User: The target is a DUF2218 domain-containing protein from Gammaproteobacteria, and the binder is a nanobody.
Target sequence: MKTLKAHVSTPHGERYIARLCRHFSHKIPATWEGTRGEIHFDMGTCKLEANETALLLRAEAENGENVQTVADVTGSHLERFAAGGREGEKLTVAWAP
Starting nanobody sequence: QVQLVESGGGSVQAGGSLRLSCAASGYTLDIFAMGWFRQAPGKEREGVAALRTYGGSTYYADSVKGRFTVSLDNAKNTVYLQMNSLKPEDTALYYCAASDRYTSRYLDPSAYDYWGQGTQVTVSA
Structures and binding effects alike are computed here; they may be plausible, but they are predictions, not measurements.

Take the starting nanobody as the baseline, with residues counted sequentially along each chain. The first mutant is L29->M/Y102->H. In CDR1, the binder's L29 packs against the target's H77 and R80. In CDR3, Y102 sits among the target's F24, K27, I28, F41 and V73 and hydrogen-bonds to H77. Describe the predicted binding consequence.

Model: Decline, and a large one. The baseline stays as it is. The model settles on no reliable pose for the mutant, so its new contacts can't be read. One likely factor is that histidine is smaller and more polar than tyrosine, a poorer match for a largely hydrophobic patch. The two mutations come together, so L29->M may share the blame.

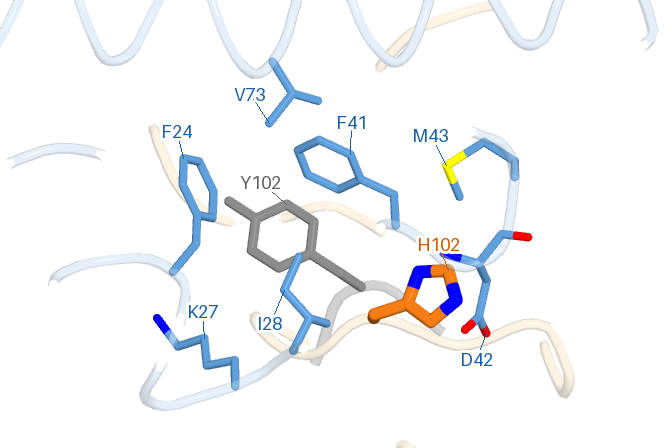
Y102->H with the old side chain in gray, the new one in orange and the target's F24, K27, I28, F41, D42, M43 and V73 in blue, the mutant laid onto the earlier design's pose. These views use one predicted model apiece and draw its polar contacts as dashes; the discussion ignores those that don't recur across predictions.

User: Next is Y54->F/S57->R, both in CDR2. The binder's Y54 packs on the target's D72 and V73, while S57 hydrogen-bonds to E65. In which direction does this push predicted binding?

Model: Downward, by a wide margin, so neither mutation is kept. Again the predicted complex is too uncertain to show what the new residues touch. The old contacts don't explain the result: phenylalanine loses only tyrosine's hydroxyl, and arginine's positive charge should suit the acidic E65.

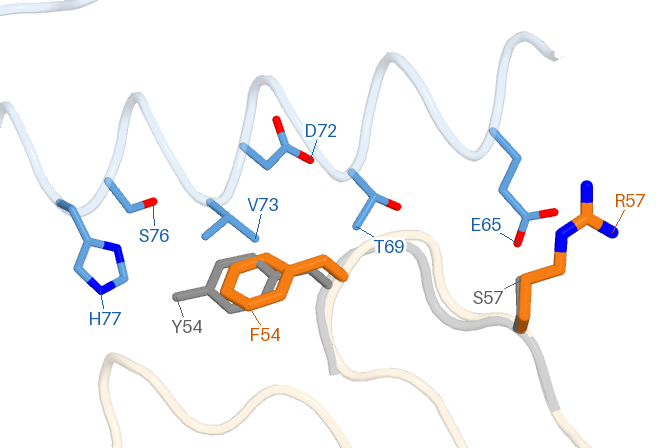
Y54->F/S57->R near the target's E65, T69, D72, V73, S76 and H77, the mutant laid onto the earlier design's pose.

User: Now R52->I/G56->I, also in CDR2. The binder's R52 hydrogen-bonds to the target's N66 and T69 and packs on T69; G56 has no steady contact with the target. Is the mutant predicted to bind better or worse than the baseline?

Model: Worse, and far worse. The baseline is unchanged, and the mutant's interface can't be modelled with confidence. Isoleucine can't form side-chain hydrogen bonds, so losing R52's polar links to N66 and T69 probably hurts. G56->I also adds bulk, and its share can't be separated.

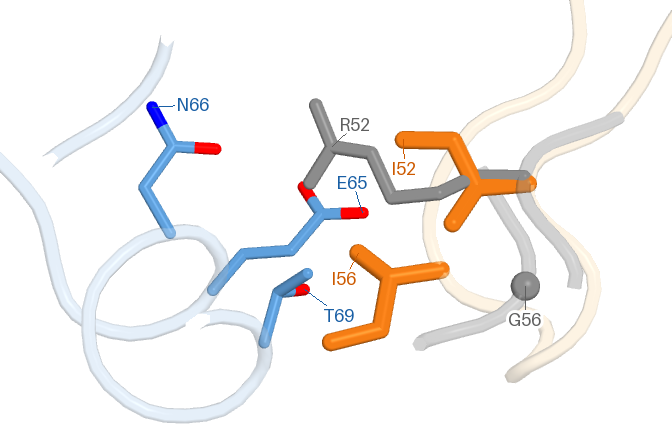
R52->I/G56->I beside the target's E65, N66 and T69, the mutant laid onto the earlier design's pose.

User: Consider S104->T alone, in CDR3. The binder's S104 makes a hydrogen bond to the target's D42 through its backbone. Describe the predicted consequence for binding.

Model: Improvement. T104 is carried forward into a new baseline. The backbone hydrogen bond to D42 remains, and the threonine side chain now packs on the target's M43. The extra methyl group likely adds hydrophobic contact there. Elsewhere in the model, the binder's D30 packs on K27 and R52 gains a salt bridge with E65.

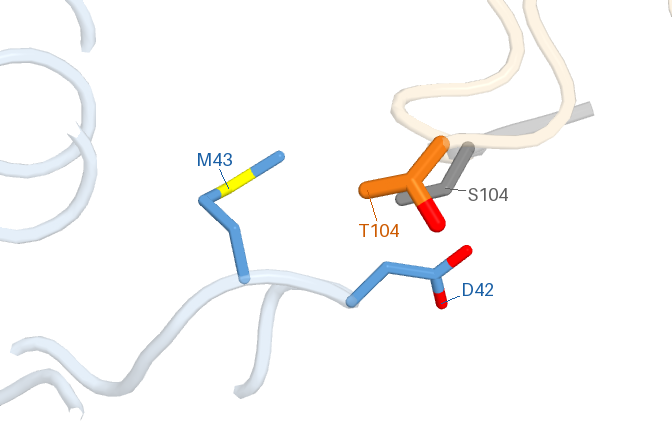
S104->T next to the target's D42 and M43.

User: From that baseline, try F32->I/S57->R/T104->S, the last of which restores the original serine. The binder's F32, in CDR1, packs on the target's M43, T69 and V73. S57 hydrogen-bonds to E65, and T104 has the D42 and M43 contacts just described. Which way is binding predicted to move?

Model: Downward, strongly. All three mutations are dropped, and T104 stays. There is no trustworthy pose from which to list replacement contacts. Isoleucine lacks phenylalanine's aromatic ring, so weaker packing around T69 and V73 is a reasonable suspicion, but with three changes at once none can be singled out.

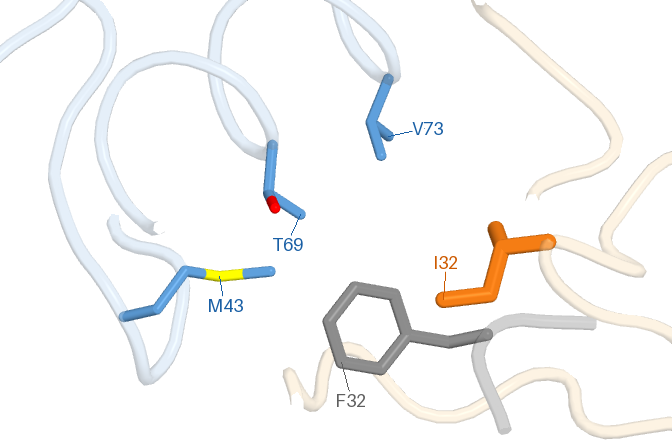
F32->I with the target's M43, T69 and V73.

User: The next mutant is M34->L/T53->V/S57->R. The binder's M34, in CDR1, and T53, in CDR2, have no steady target contacts; S57 still hydrogen-bonds to the target's E65. Does the model rate this better or worse than the baseline?

Model: Better. L34, V53 and R57 all join the baseline. R57 now packs on E65 and forms a salt bridge with it, a natural pairing of opposite charges that may contribute. L34 and V53 still touch nothing steadily. Other contacts shift too: the binder's R52 gains a salt bridge with D72, and Y54 reaches S76 and H77, while L29 loses its packing on H77 and R80 and D30 its packing on K27. The gain belongs to the trio, not to any one member.

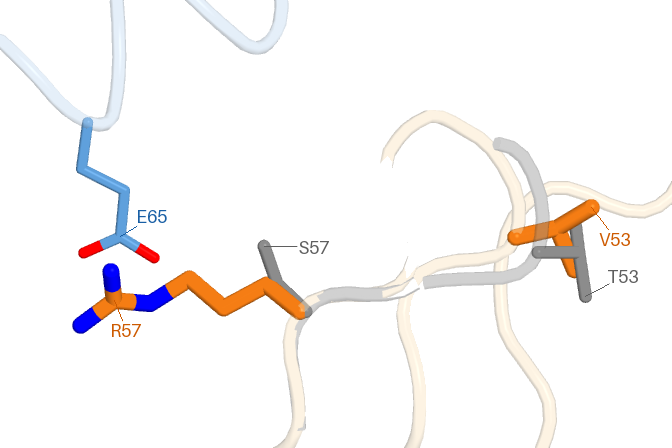
S57->R/T53->V near the target's E65, the old binder laid onto the new pose.

User: What about L34->M/T104->S, which returns both positions to their starting residues? The binder's L34 has no steady target contact, and T104 packs on the target's M43. Give the predicted binding consequence.

Model: Decline, again large, so L34 and T104 remain. M34 still makes no steady contact, and S104 loses the packing on M43, merely grazing N66. Serine lacks threonine's methyl group, which probably accounts for the lost packing. Whether that alone explains so large a drop is unclear, since L34->M changes at the same time.

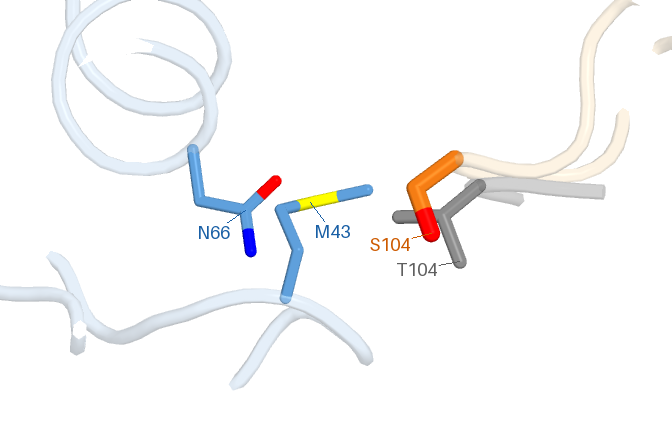
T104->S with the target's M43 and N66.

User: Now L29->P/F32->T/T104->W. In the baseline, the binder's L29 only lightly touches the target's R80, F32 packs on T69 and V73, and T104 packs on M43. In which direction is binding expected to go?

Model: Downward, and far. The baseline holds. The model offers no dependable placement for any of the three new side chains. Threonine is smaller and more polar than phenylalanine, so F32->T likely gives up hydrophobic contact with V73. The proline and the much bulkier tryptophan could matter as well, and this mutant can't apportion the loss.

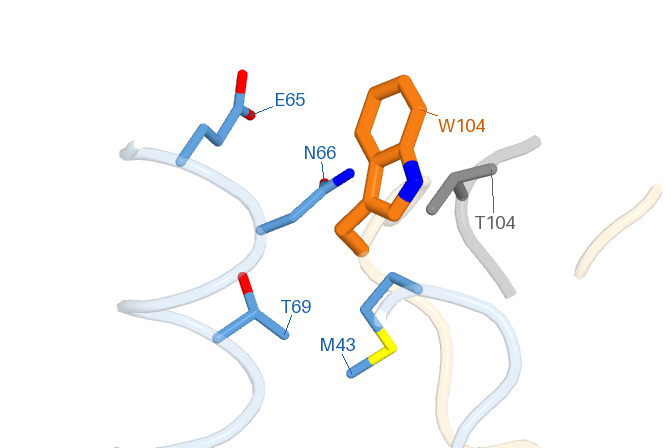
T104->W with the target's M43, E65, N66 and T69.

User: Try T103->S by itself, in CDR3. The binder's T103 makes only slight contact with the target's M43. Does the mutant come out better or worse than the baseline in predicted binding?

Model: Neither; predicted binding looks about equal. The baseline keeps T103. S103 has no steady contact with the target, so the faint touch on M43 disappears. That contact was marginal to begin with, which probably explains why losing it changes so little.

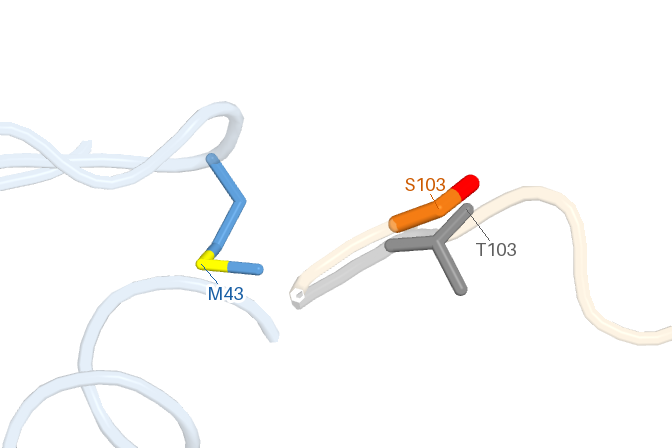
T103->S near the target's M43.

User: Next, L29->I/Y59->F/Y102->W. The binder's L29 lightly touches the target's R80. Y59, in CDR2, hydrogen-bonds to E65 and packs on it. Y102 packs on F24, K27, I28, F41 and V73. Sum up the predicted effect on binding.

Model: Decline, a large one, and nothing is carried forward. The mutant's contacts can't be assigned with confidence. Phenylalanine lacks the hydroxyl that lets tyrosine hydrogen-bond, so Y59->F probably costs the link to E65. Tryptophan keeps an aromatic surface at 102 but is larger, and the model can't say how much each change matters.

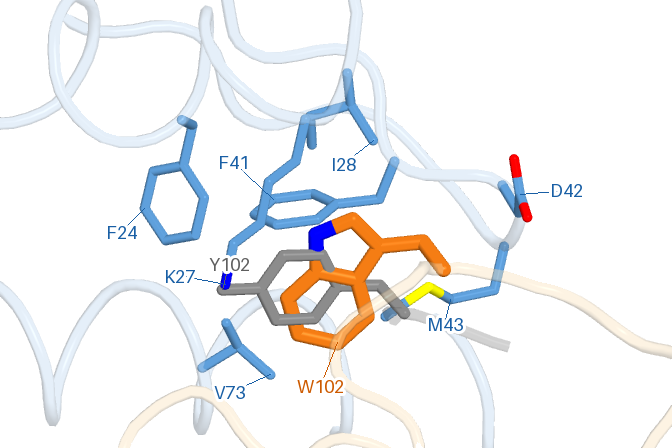
Y102->W among the target's F24, K27, I28, F41, D42, M43 and V73.

User: Consider D30->I/D100->P/Y102->H. The binder's D30, in CDR1, has a salt bridge with the target's R80. D100, in CDR3, hydrogen-bonds to K27 through its backbone, and Y102 packs on F24, K27, I28, F41 and V73. Which way does this push predicted binding?

Model: Downward, steeply. The baseline retains all three original residues, and the mutant's binding mode is left unresolved. Isoleucine carries no charge, so it can't replace D30's salt bridge with R80, a likely part of the loss. The changes at 100 and 102 arrive together with it, so the cause stays shared.

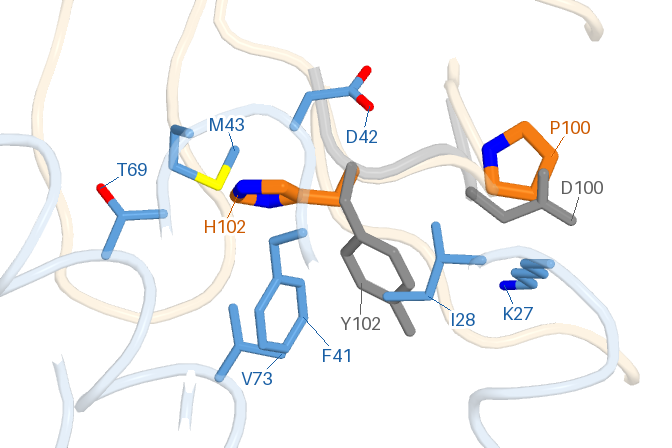
Y102->H/D100->P with the target's K27, I28, F41, D42, M43, T69 and V73, the mutant laid onto the earlier design's pose.

User: Now Y54->R/R57->K/Y102->V. The binder's Y54 packs on the target's D72, V73, S76 and H77. R57 packs on E65 and forms a salt bridge with it, while Y102 keeps its packing on F24, K27, I28, F41 and V73. Is predicted binding better or worse than the baseline?

Model: Worse, by a large margin, so the baseline doesn't move. No new contacts can be reported reliably. Valine is hydrophobic but much smaller than tyrosine and has no ring, so it probably covers less of the patch around F24 and F41. The two CDR2 mutations can't be cleared or blamed from this result.

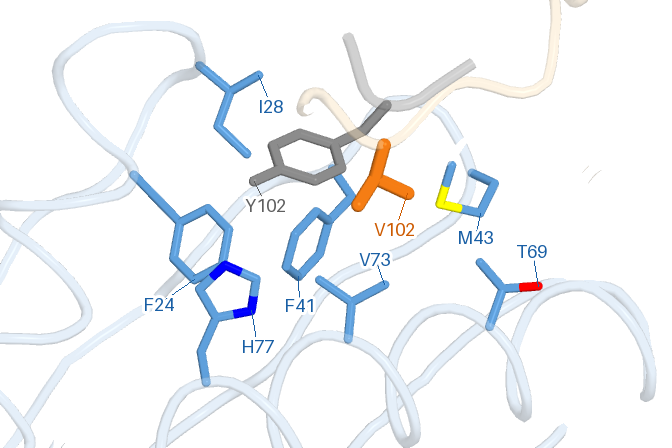
Y102->V with the target's F24, I28, F41, M43, T69, V73 and H77.

User: Try Y54->Q/R57->K, leaving Y102 alone. The binder's Y54 packs on the target's D72, V73, S76 and H77, and R57 packs on and salt-bridges with E65. What is the predicted binding consequence?

Model: Improvement. Q54 and K57 enter the baseline. Q54 still packs on D72, V73 and S76 but no longer on H77. K57 only lightly touches E65, without the salt bridge, and the binder's L29 regains packing on R80. On balance, these contacts don't explain the gain, and the two mutations can't be credited separately.

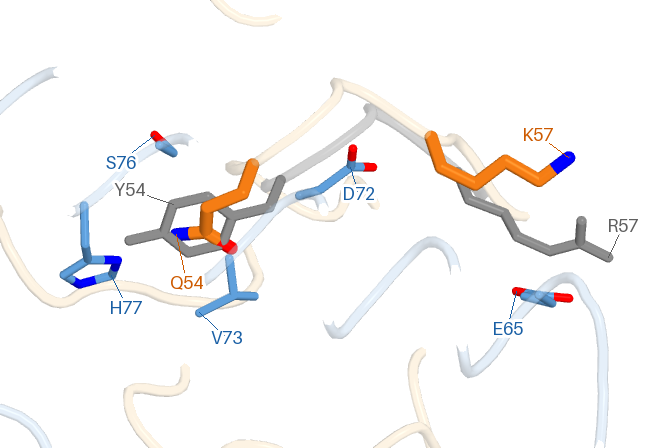
Y54->Q/R57->K with the target's E65, D72, V73, S76 and H77.

User: From there, F32->L/R52->T/Y102->D. The binder's F32 packs on the target's T69 and V73. R52 hydrogen-bonds to T69, packs on it and salt-bridges with D72. Y102 packs on F24, I28, F41 and V73. Where does predicted binding go?

Model: Downward, and a long way. None of the mutations is kept, and the modelled complex is too unsure to describe. Aspartate puts a negative charge where tyrosine met mostly hydrophobic residues, which is likely unfavorable. Threonine also can't supply R52's charge for D72, so the damage may have several sources.

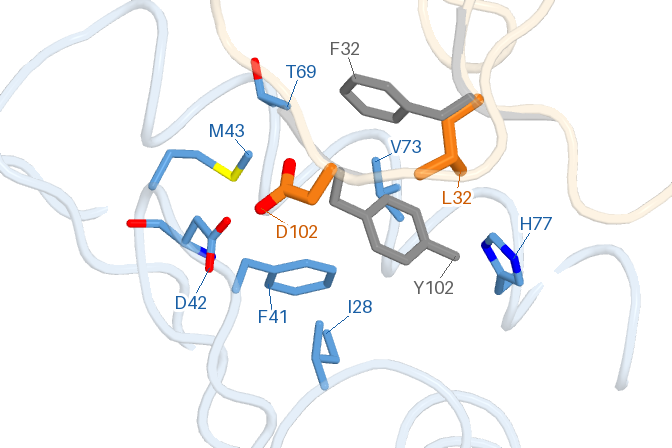
Y102->D/F32->L with the target's I28, F41, D42, M43, T69, V73 and H77, the mutant laid onto the earlier design's pose.

User: Next is D30->Y/Y106->I. The binder's D30 hydrogen-bonds to the target's H23 and salt-bridges with R80. Y106, in CDR3, makes light contact with E65 and T69. Better or worse than the baseline, by prediction?

Model: Worse, far worse, and the baseline keeps D30 and Y106. The mutant yields no pose worth reading for contacts. Tyrosine can form hydrogen bonds but lacks aspartate's negative charge, so the salt bridge with R80 is probably the costlier loss. Y106->I may add to it.

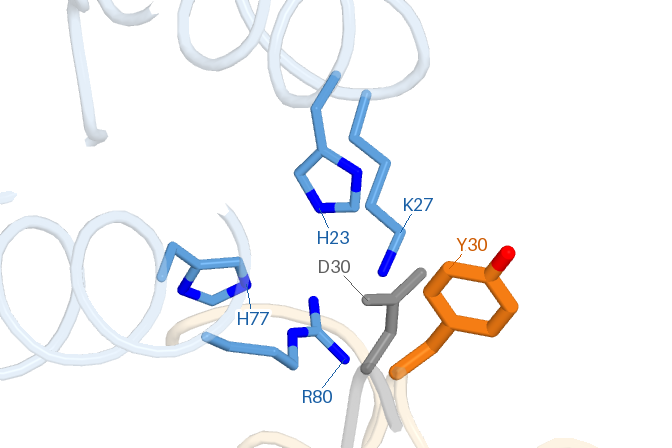
D30->Y near the target's H23, K27, H77 and R80, the mutant laid onto the earlier design's pose.

User: Take Y59->R/Y106->T. The binder's Y59 hydrogen-bonds to the target's E65 and packs on it, while Y106 lightly touches E65 and T69. Put the predicted effect on binding.

Model: Decline, and a large one. Both tyrosines stay in the baseline. The new interface isn't resolved well enough to interpret. Arginine's charge should be compatible with E65, so charge alone doesn't explain the loss. Both mutations remove an aromatic ring, which may matter, but the model doesn't show which one weighs more.

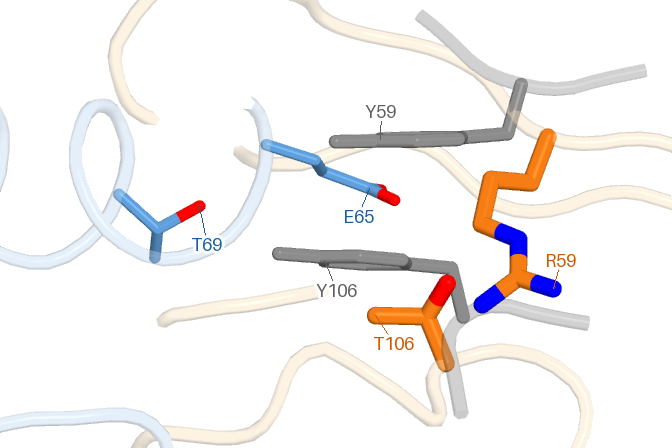
Y59->R/Y106->T with the target's E65 and T69.

User: Now L29->Q/T103->F. The binder's L29 packs on the target's R80 and hydrogen-bonds to it through its backbone; T103 lightly touches M43. In which direction does the model push binding?

Model: Upward. Q29 and F103 become part of the baseline. Q29 now hydrogen-bonds to R80 with its side chain, and F103 still makes only slight contact with M43. The binder's Y102 also gains packing on K27, while D30 loses its hydrogen bond to H23. A polar glutamine plausibly suits the charged R80 better than leucine does, but the pair shares the credit.

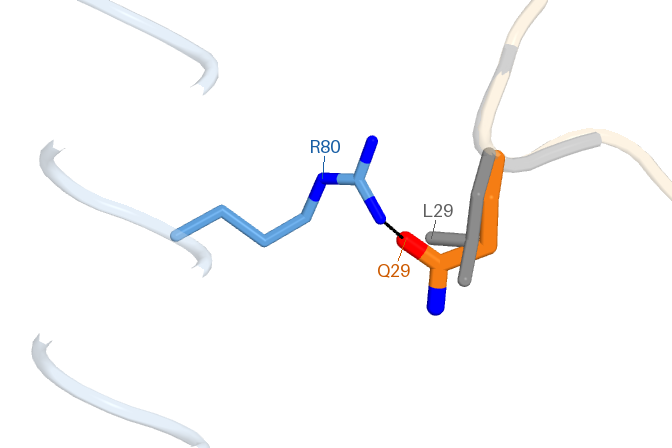
L29->Q beside the target's R80.

User: Consider R52->E/Q54->R. The binder's R52 hydrogen-bonds to the target's T69, packs on T69 and D72, and forms a salt bridge with D72. Q54 packs on D72, V73 and S76. Is this mutant predicted to bind better or worse than the baseline?

Model: Worse, by a large margin. R52 and Q54 stay. The model gives no firm contacts for the replacements. R52->E swaps a positive charge for a negative one beside the acidic D72, so attraction likely turns to repulsion. Q54->R changes too, so its part remains open.

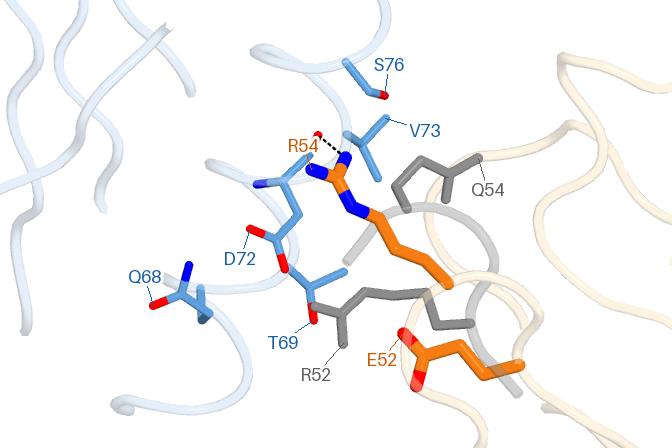
Q54->R/R52->E with the target's Q68, T69, D72, V73 and S76.

User: Which sequence is the overall best, and how does it compare with the start?

Model: It is the baseline that emerges from L29->Q/T103->F. It is predicted to bind far better than the starting nanobody, with a confidently modelled interface, and it differs by L29->Q, M34->L, T53->V, Y54->Q, S57->K, T103->F and S104->T.
Final nanobody sequence: QVQLVESGGGSVQAGGSLRLSCAASGYTQDIFALGWFRQAPGKEREGVAALRVQGGKTYYADSVKGRFTVSLDNAKNTVYLQMNSLKPEDTALYYCAASDRYFTRYLDPSAYDYWGQGTQVTVSA

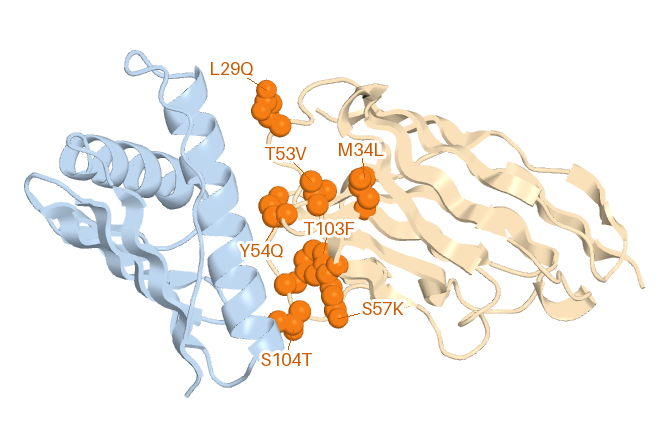
The whole final complex, with the target in pale blue, the binder in pale orange and the side chains that differ from the start as orange spheres.

User: So what does this target want from a binder?

Model: The predictions favor a large aromatic side chain at the center of CDR3, flanked by charges that match the target's own. Y102 fills the patch formed by the target's F24, K27, I28, F41 and V73, and every mutant that replaces it, with histidine, tryptophan, valine or aspartate, falls far behind. F32 looks similar beside T69 and V73: isoleucine, threonine and leucine all appear in poor mutants. These replacements always come with other mutations, so the pattern is suggestive, not proof.

For charge, the predictions favor a positive R52 facing D72 and a negative D30 facing R80. Avoid neutral replacements at either position, and especially a negative charge at 52. Y59 is best left as tyrosine beside E65, and D100 is best left in place near K27, though proline is the only alternative tried there.

The clearest small gain is T104, whose added methyl packs on M43; it is the one improvement tested alone. Around it, the choices are looser. Glutamine at 29 and 54 and lysine at 57 belong to improved mutants, but always with partners. Arginine at 57 appears in both poor and improved mutants, so its context matters. Position 103 tolerates serine and accepts phenylalanine, with little direct contact either way. L34 and V53 arrive in an improved mutant without touching the target, so their contribution remains unexplained.